# Fitting a helical minibinder to a DUF1931 family protein

A binding site that mixes greasy side chains with polar and charged groups poses two problems at once. A binder must fit the nonpolar surface closely enough to displace water, and it must supply new partners for any polar groups it buries. The target here, a DUF1931 family protein from Rhodococcus, presented such a site.

Target sequence: MSVMGEATFGHVFREVADIEVDRTDLPQCDAIVTDTLYRLLLTGQASAAIARRYIIEPEDLPITRGLREDIHTFTGLGHRIELERILTRLAVYPPLDRIPATETKAEFPDLVGGLTVALARTSAVVSPGVPRLAPGHWDALRSLVEIYL

The starting design was a minibinder of 71 residues that met the target with two helices.

Starting sequence: MTPEERREQLRRDAIETFAHDVRAYTAMLRYFLDEFARGNATPEYREMFRRVAAALAQATPDFERAMARAS

This is the structural model for those sequences.
């Protein structure tokens, strides 16, 4: 089960990058987005631990200015991502040593939406005018997101 | 917010956007240069590198236009 539906995925890439994507691309996007969310949580866990807290607060997550802008872009598109789909996907990752606050979990839909916009925006930068992303493009997107987010 | 405060906010936003874009594009260029050094200089990766370089070059005139609008 992916964190977002095929329609939301397609709409984001079409609106942000003018790139056609379909159901066969969704696992790549889902993997990159959920891996990245988990990394933000690992960093937030470390921040909570330094602060001697068991609870990961929203401010513990290292949200860049770029990701914040991408979240705003996503919310302007009018889609909703269900938190339960995100929690189900995160359940396959190693358990955290700390617990995300209710307020922190409430940010996950926006973070997933923003990360999807970030992928689409990055693809528009590195591969403008391509009608469809090839496997090599997806490989680059995974690495680029890890570097600058 | 006064018109003066609004213009100052627009200037700060332009500066922060420019700094972010330069940092991001520079990191992307470094990634591709490292890949080229490892022998991964595919036509796709070379084209992506050129596009990031073009985006970085465009960041300056975009910044100058944003600053002019905020004056």
């Amino acid at each position: 089960m992916s964190v977002m539906g095929e329609a939301t995925f397609g709409h984001v890439f079409r609106e942000v990058a003018d790139i056609e994507v379909d159901r066969t691309d969704l696992p790549q996007c889902d993997a990159i987005v959920t891996d990245t969310l988990y990394r933000l949580l690992l960093t937030g866990q470390a921040s909570a631990a330094i602060a001697r807290r068991y609870i990961i607060e929203p401010e513990d997550l290292p949200i860049t200015r770029g990701l914040r802008e991408d979240i705003h872009t996503f919310t302007g598109l009018g889609h909703r991502i269900e938190l339960e789909r995100i929690l189900t996907r995160l359940a396959v990752y190693p358990p955290l040593d700390r617990i995300p606050a209710t307020e922190t979990k409430a940010e996950f839909p926006d973070l997933v939406g923003g990360l999807t916009v970030a992928l689409a925006r990055t693809s528009a930068v590195v591969s403008p005018g391509v009608p469809r992303l090839a496997p090599g493009h997806w490989d680059a997107l995974r690495s680029l997101v890890e570097i600058y987010l | 917010m006064t018109p003066e405060e609004r213009r100052e906010q627009l200037r700060r936003d332009a500066i922060e956007t420019f700094a972010h874009d330069v940092r991001a594009y520079t990191a992307m260029l470094r990634y591709f240069l490292d890949e080229f050094a490892r022998g991964n200089a595919t036509p796709e990766y070379r084209e992506m590198f050129r596009r990031v370089a073009a985006a970085l070059a465009q960041a300056t005139p975009d910044f100058e236009r944003a600053m002019a609008r905020a004056s």

All structures and outcomes below came from a structural model and are plausible predictions, untested by experiment. Each round changed the best binder so far, called the parent, and the variant replaced that parent only if predicted affinity increased.

## Round 1

The first change was methionine 28 to leucine, in the binder's first helix, where the methionine rested against target Leu144 and Tyr148. Predicted affinity decreased sharply. The model could not place the variant reliably on the target. Leucine is also hydrophobic but is shorter and branched, so the fit probably depended on methionine's reach and flexibility.

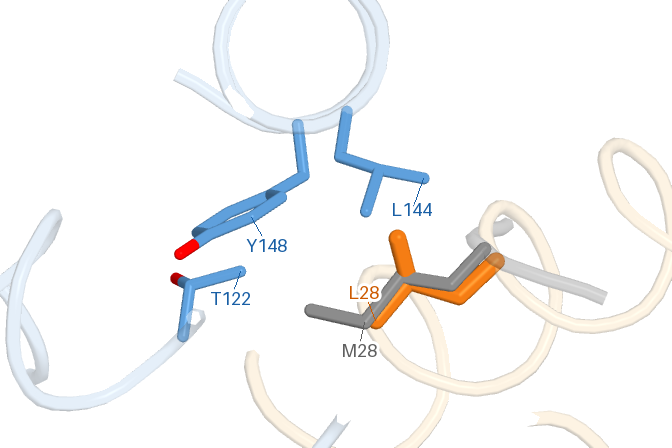
Methionine 28 to leucine, with the old side chain in gray, the new one in orange, and target Thr122, Leu144 and Tyr148 in blue. In every panel, a dashed line is a polar contact in that particular model; the text counts only contacts that most of the models share.

## Round 2

This round combined alanine 27 to methionine with methionine 48 to isoleucine. Binder Ala27 grazed target Ile147, while Met48, on the binder's second helix, lay against target Val126, His137 and Ala140. A large decrease in predicted affinity followed, and no dependable binding arrangement emerged. Added bulk at 27 or lost reach at 48 could have been responsible.

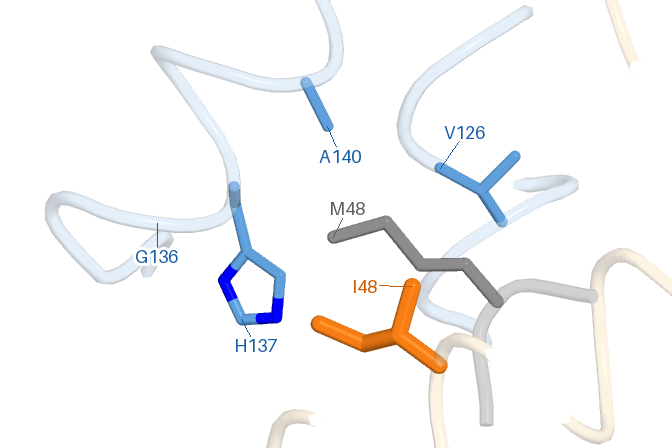
Methionine 48 to isoleucine, beside target Val126, Gly136, His137 and Ala140.

## Round 3

Aspartate 13 to threonine was paired with tyrosine 25 to isoleucine, both in the first helix. The aspartate brushed target Arg65, and the tyrosine leaned on target Val125. Predicted affinity decreased steeply, leaving the binder's position uncertain. Isoleucine may have been a poor substitute for the broad aromatic ring, although neither change was tested alone.

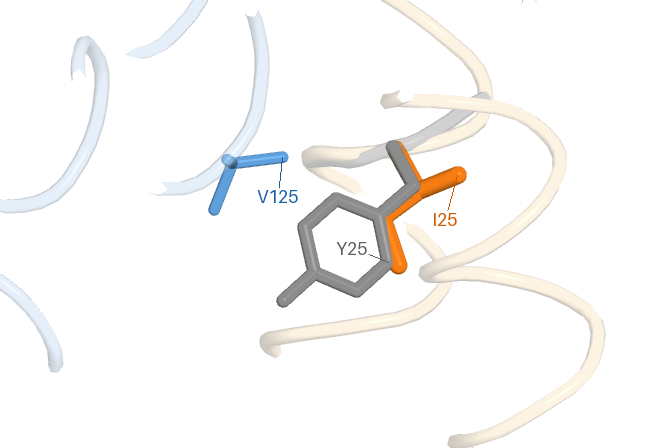
Tyrosine 25 to isoleucine, overlaid on the parent's pose near target Val125.

## Round 4

The second helix received methionine 48 to tryptophan and arginine 51 to valine. Both original residues touched target Val126, with the methionine also meeting His137 and Ala140, and the arginine Pro128. The pair greatly decreased predicted affinity, and the model found no convincing complex. Tryptophan may have crowded its site, or valine may have covered the target's surface less well than arginine.

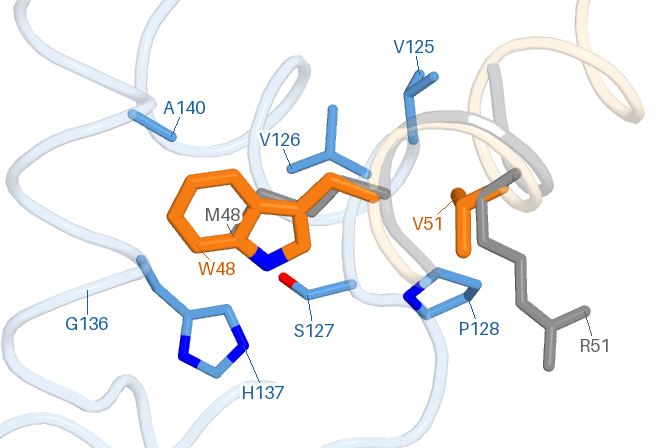
Methionine 48 to tryptophan and arginine 51 to valine, overlaid on the parent's pose near target Val126, Pro128, His137 and Ala140.

## Round 5

Alanine 24 to arginine and methionine 28 to arginine altered neighboring turns of the first helix. Both old side chains met target Tyr148, and the methionine also reached Leu144. Predicted affinity decreased markedly, with no reliable placement of the binder. Burying long, charged side chains against this largely nonpolar patch was probably costly.

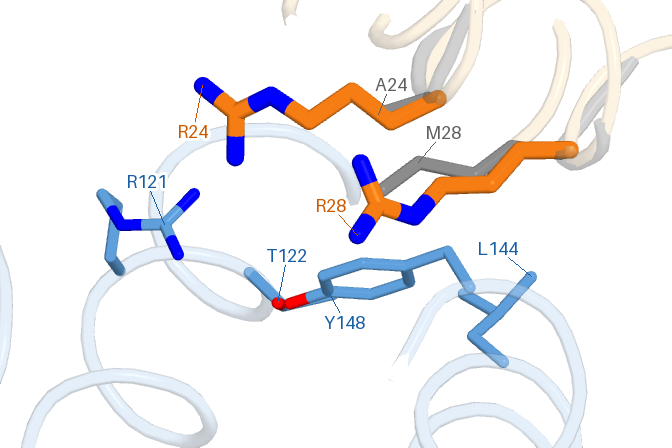
Methionine 28 to arginine and alanine 24 to arginine, overlaid on the parent's pose near target Arg121, Thr122, Leu144 and Tyr148.

## Round 6

The single change was tyrosine 31 to glutamine. From the first helix, the tyrosine hydrogen bonded to target Ser143 and pressed against that residue, Leu144 and Ile147. The result was a large decrease in predicted affinity, and the new contacts could not be assigned. Glutamine can form hydrogen bonds, but it likely could not replace the ring's packing surface.

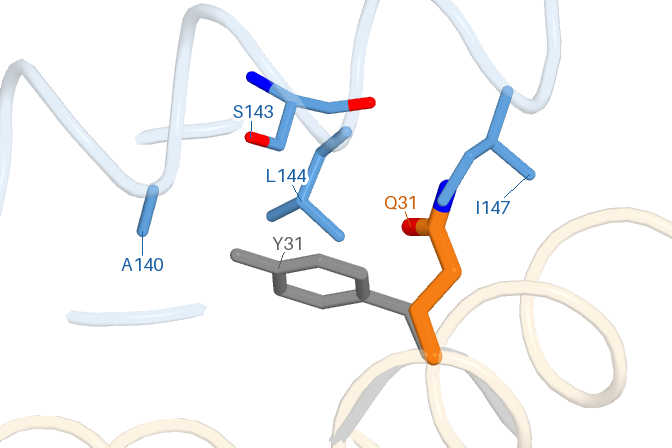
Tyrosine 31 to glutamine, overlaid on the parent's pose beside target Ser143, Leu144 and Ile147.

## Round 7

Methionine 67 to leucine changed a residue near the end of the second helix that had no persistent contact with the target. Predicted affinity was essentially unchanged, so the starting design remained the parent. Leucine also stayed clear of the target, which probably explains why the same exchange mattered so much less here than at position 28.

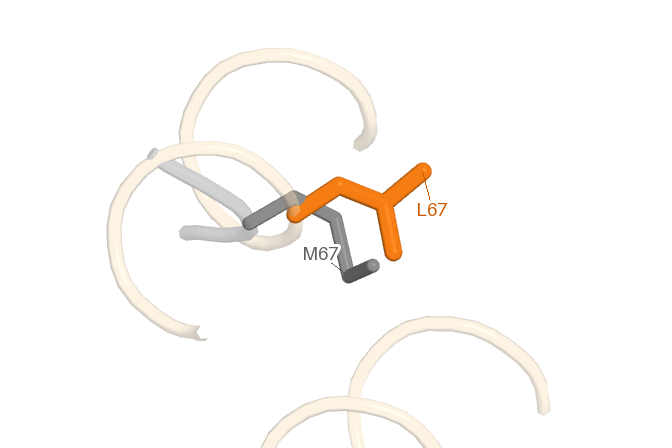
Methionine 67 to leucine, with no target residue close enough to be drawn.

## Round 8

Alanine 27 to valine enlarged a first-helix side chain that only just reached target Ile147. Predicted affinity increased, and the variant became the parent. Valine settled against Ile147, while on the other helix binder Val52 gained contact with target Val126. The added methyl groups plausibly filled space at the edge of the hydrophobic patch.

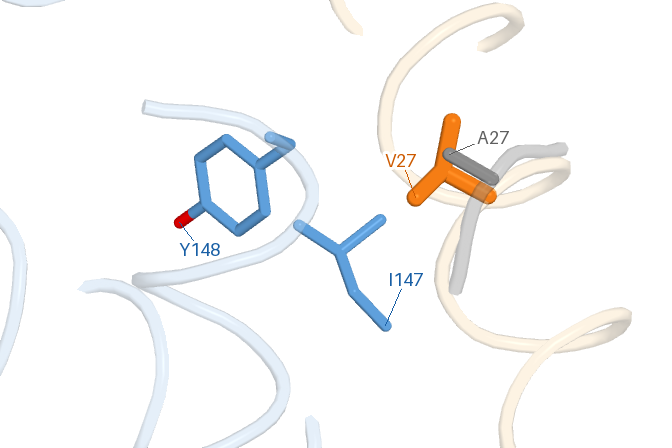
Alanine 27 to valine, beside target Ile147 and Tyr148.

## Round 9

Next came tyrosine 31 to isoleucine, replacing the side chain that bonded to target Ser143 and covered Leu144 and Ile147. Predicted affinity decreased sharply, and the modelled complex became unreliable. Together with the glutamine variant, this suggested that neither polarity nor hydrophobicity alone could stand in for tyrosine's long, flat ring and hydroxyl group.

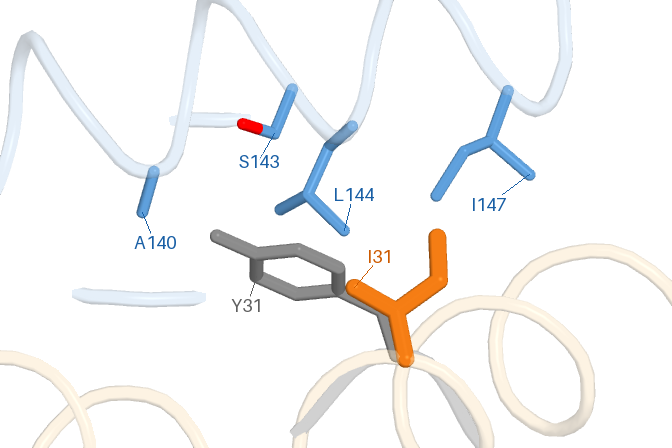
Tyrosine 31 to isoleucine, overlaid on the parent's pose beside target Ser143, Leu144 and Ile147.

## Round 10

Glutamate 44 to leucine and arginine 51 to asparagine were made together in the second helix. The glutamate skimmed target Ala134 and Gly136, and the arginine lay across target Val126 and Pro128. Predicted affinity increased greatly, and both changes were carried forward.

Binder Leu44 now fitted against target Gly136 and His137. Binder Asn51 kept the arginine's packing partners and added a hydrogen bond to the backbone of target Val126. Elsewhere, binder Val27 reached target Tyr148. Better nonpolar coverage and the new hydrogen bond may both have helped, but this round could not apportion the gain.

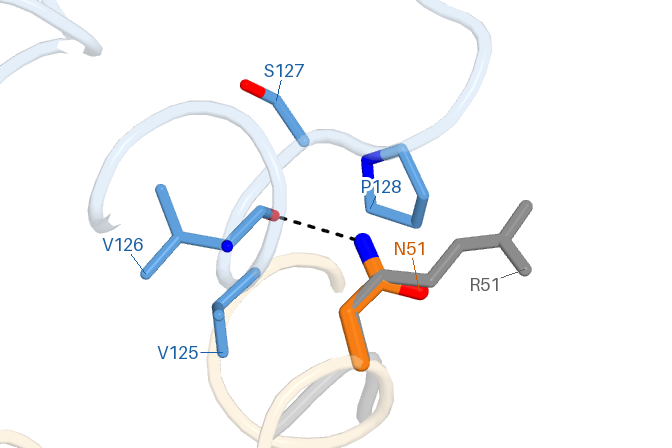
Arginine 51 to asparagine, beside target Val125, Val126, Ser127 and Pro128.

## Round 11

This variant carried tyrosine 45 to arginine and asparagine 51 to leucine. The tyrosine, on the second helix, covered target Ala140, and the asparagine engaged target Val126 and Pro128. Predicted affinity decreased by a wide margin. Arginine made only glancing contact with target Asp139 and Ala140, while leucine retained Pro128 but lost both the packing and the hydrogen bond at Val126. Either site could have accounted for the decrease.

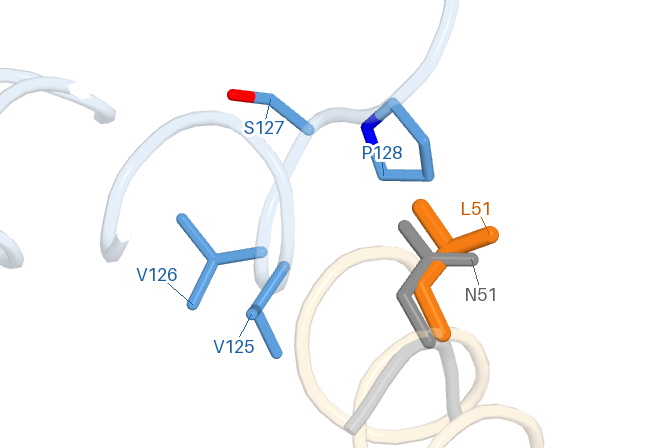
Asparagine 51 to leucine, beside target Val126, Ser127 and Pro128.

## Round 12

Glutamate 16 to aspartate accompanied asparagine 51 to valine. The glutamate, in the first helix, formed a salt bridge with target Arg65, and the asparagine bonded to the backbone of target Val126. There was a steep decrease in predicted affinity. Both new residues still touched the same partners, but the salt bridge and hydrogen bond were gone. Aspartate was probably too short to position its charge well, and valine's side chain cannot hydrogen bond.

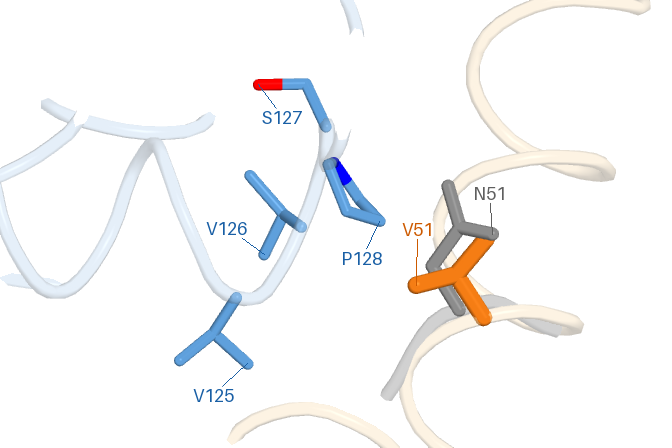
Asparagine 51 to valine, beside target Val126, Ser127 and Pro128.

## Round 13

The changes were valine 27 to glycine and arginine 50 to proline. The valine sat against target Ile147 and Tyr148, whereas the arginine, in the second helix, made no lasting target contact. Predicted affinity increased, and both changes passed into the parent.

Glycine scarcely met target Ile147, proline stayed off the interface, and binder Val52 lost its contact with target Val126. However, new hydrogen bonds reached the target's backbone, from binder His20 to Tyr148 and from binder Arg23 to Ile147 and Leu149. Glycine and proline usually destabilize helices, but here one or both may have let the binder settle differently against the target's C-terminus, outweighing the packing that valine had supplied.

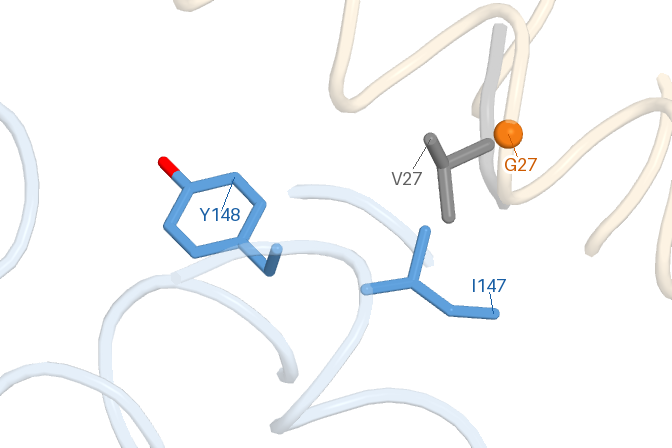
Valine 27 to glycine, beside target Ile147 and Tyr148.

## Round 14

Alanine 24 to glycine was combined with asparagine 51 to aspartate. The alanine's methyl group touched target Tyr148, and the asparagine bonded to the backbone of target Val126. Predicted affinity decreased heavily, and the model gave no trustworthy arrangement. The missing methyl group may have mattered, as may aspartate's negative charge and inability to donate a side-chain hydrogen bond.

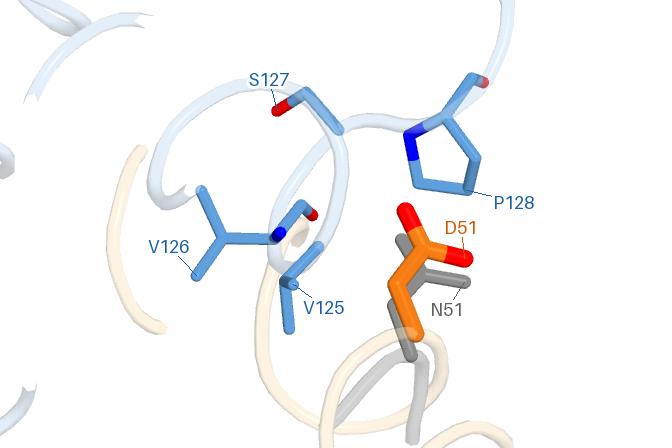
Asparagine 51 to aspartate, overlaid on the parent's pose near target Val126, Ser127 and Pro128.

## Round 15

This round joined phenylalanine 32 to tryptophan with methionine 48 to valine. The first-helix phenylalanine contacted target Leu144, and the methionine spanned target Val126, His137 and Ala140. The changes strongly decreased predicted affinity and left the binding geometry unresolved. Tryptophan might have been too large, valine too short, or both.

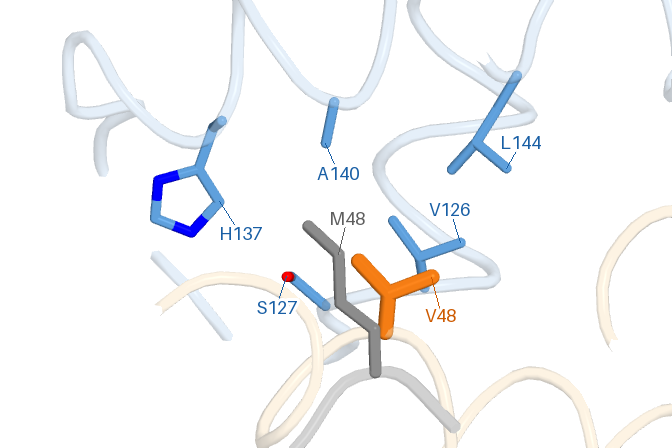
Methionine 48 to valine, overlaid on the parent's pose near target Val126, His137, Ala140 and Leu144.

## Round 16

Aspartate 13 to arginine reversed the charge of a residue that, in this parent, made a backbone hydrogen bond to target Arg65. Predicted affinity decreased. The arginine formed a salt bridge with target Glu69, but binder Arg23 lost its bonds to the backbone of target Ile147 and Leu149, and binder Met28 lost contact with Ile147. The local gain apparently did not repay these losses farther along the helix.

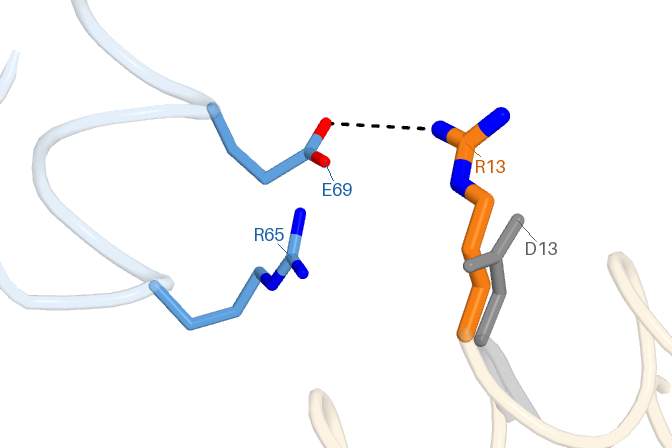
Aspartate 13 to arginine, beside target Arg65 and Glu69.

## Round 17

Alanine 24 to valine came with methionine 48 to leucine. The alanine abutted target Tyr148, and the methionine lay among target Val126, His137 and Ala140. Predicted affinity showed a large decrease. Valine still met Tyr148, but leucine kept only Val126, and binder His20 and Arg23 lost their hydrogen bonds to the target's C-terminal backbone. Extra bulk at 24 may have held the first helix away, while leucine seemed to lack methionine's reach.

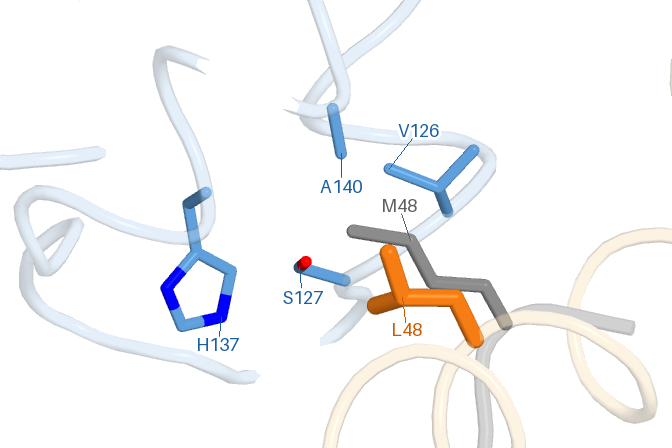
Methionine 48 to leucine, beside target Val126, His137 and Ala140.

## Round 18

Asparagine 51 to methionine was tested alone, replacing the residue that touched target Val126 and Pro128 and bonded to the Val126 backbone. Predicted affinity decreased sharply, and the binder could not be positioned with confidence. This isolated change supported the inference that the small, neutral amide supplied a hydrogen bond and a fit that a hydrophobic chain could not match.

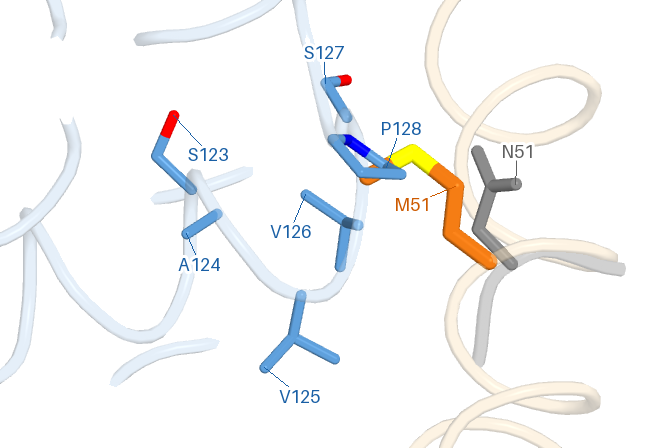
Asparagine 51 to methionine, overlaid on the parent's pose near target Val125, Val126, Ser127 and Pro128.

## The final design and what the target favored

The best design was the variant from round 13, with a large increase in predicted affinity over the start. Its net changes were alanine 27 to glycine, glutamate 44 to leucine, arginine 50 to proline and arginine 51 to asparagine.

Final sequence: MTPEERREQLRRDAIETFAHDVRAYTGMLRYFLDEFARGNATPLYREMFPNVAAALAQATPDFERAMARAS

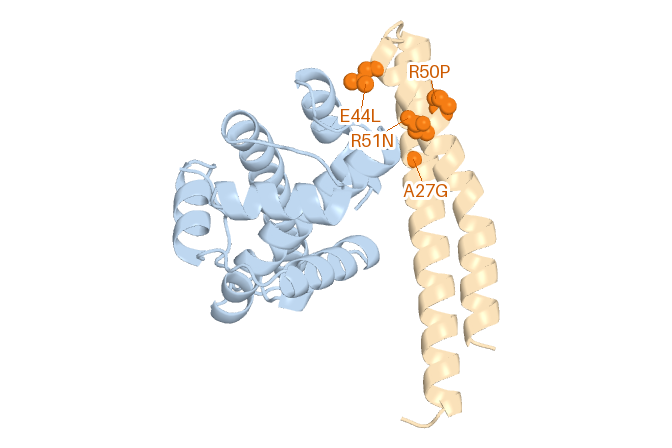
The whole final complex, with the target in pale blue, the binder in pale orange, and side chains that differ from the start as orange spheres.

The predictions favored a closely fitted hydrophobic center. Single changes gave the clearest support to flexible Met28 and aromatic Tyr31 on the binder, which together covered target Ser143, Leu144, Ile147 and Tyr148. Paired changes suggested, less firmly, keeping a small alanine at binder position 24, aromatic rings at 25, 32 and 45, leucine at 44 and an unbranched methionine at 48.

Around that center, the model favored polar groups of suitable length: binder Asn51 at the backbone of target Val126, binder Glu16 opposite target Arg65, and binder His20 and Arg23 along the target's C-terminal backbone. Binder position 27 accepted valine or, alongside Pro50, glycine. The predictions argued against charges in the hydrophobic center, branched replacements for the interface methionines, hydrophobic or acidic residues at 51, and new peripheral contacts gained at the expense of existing hydrogen bonds to the target's backbone.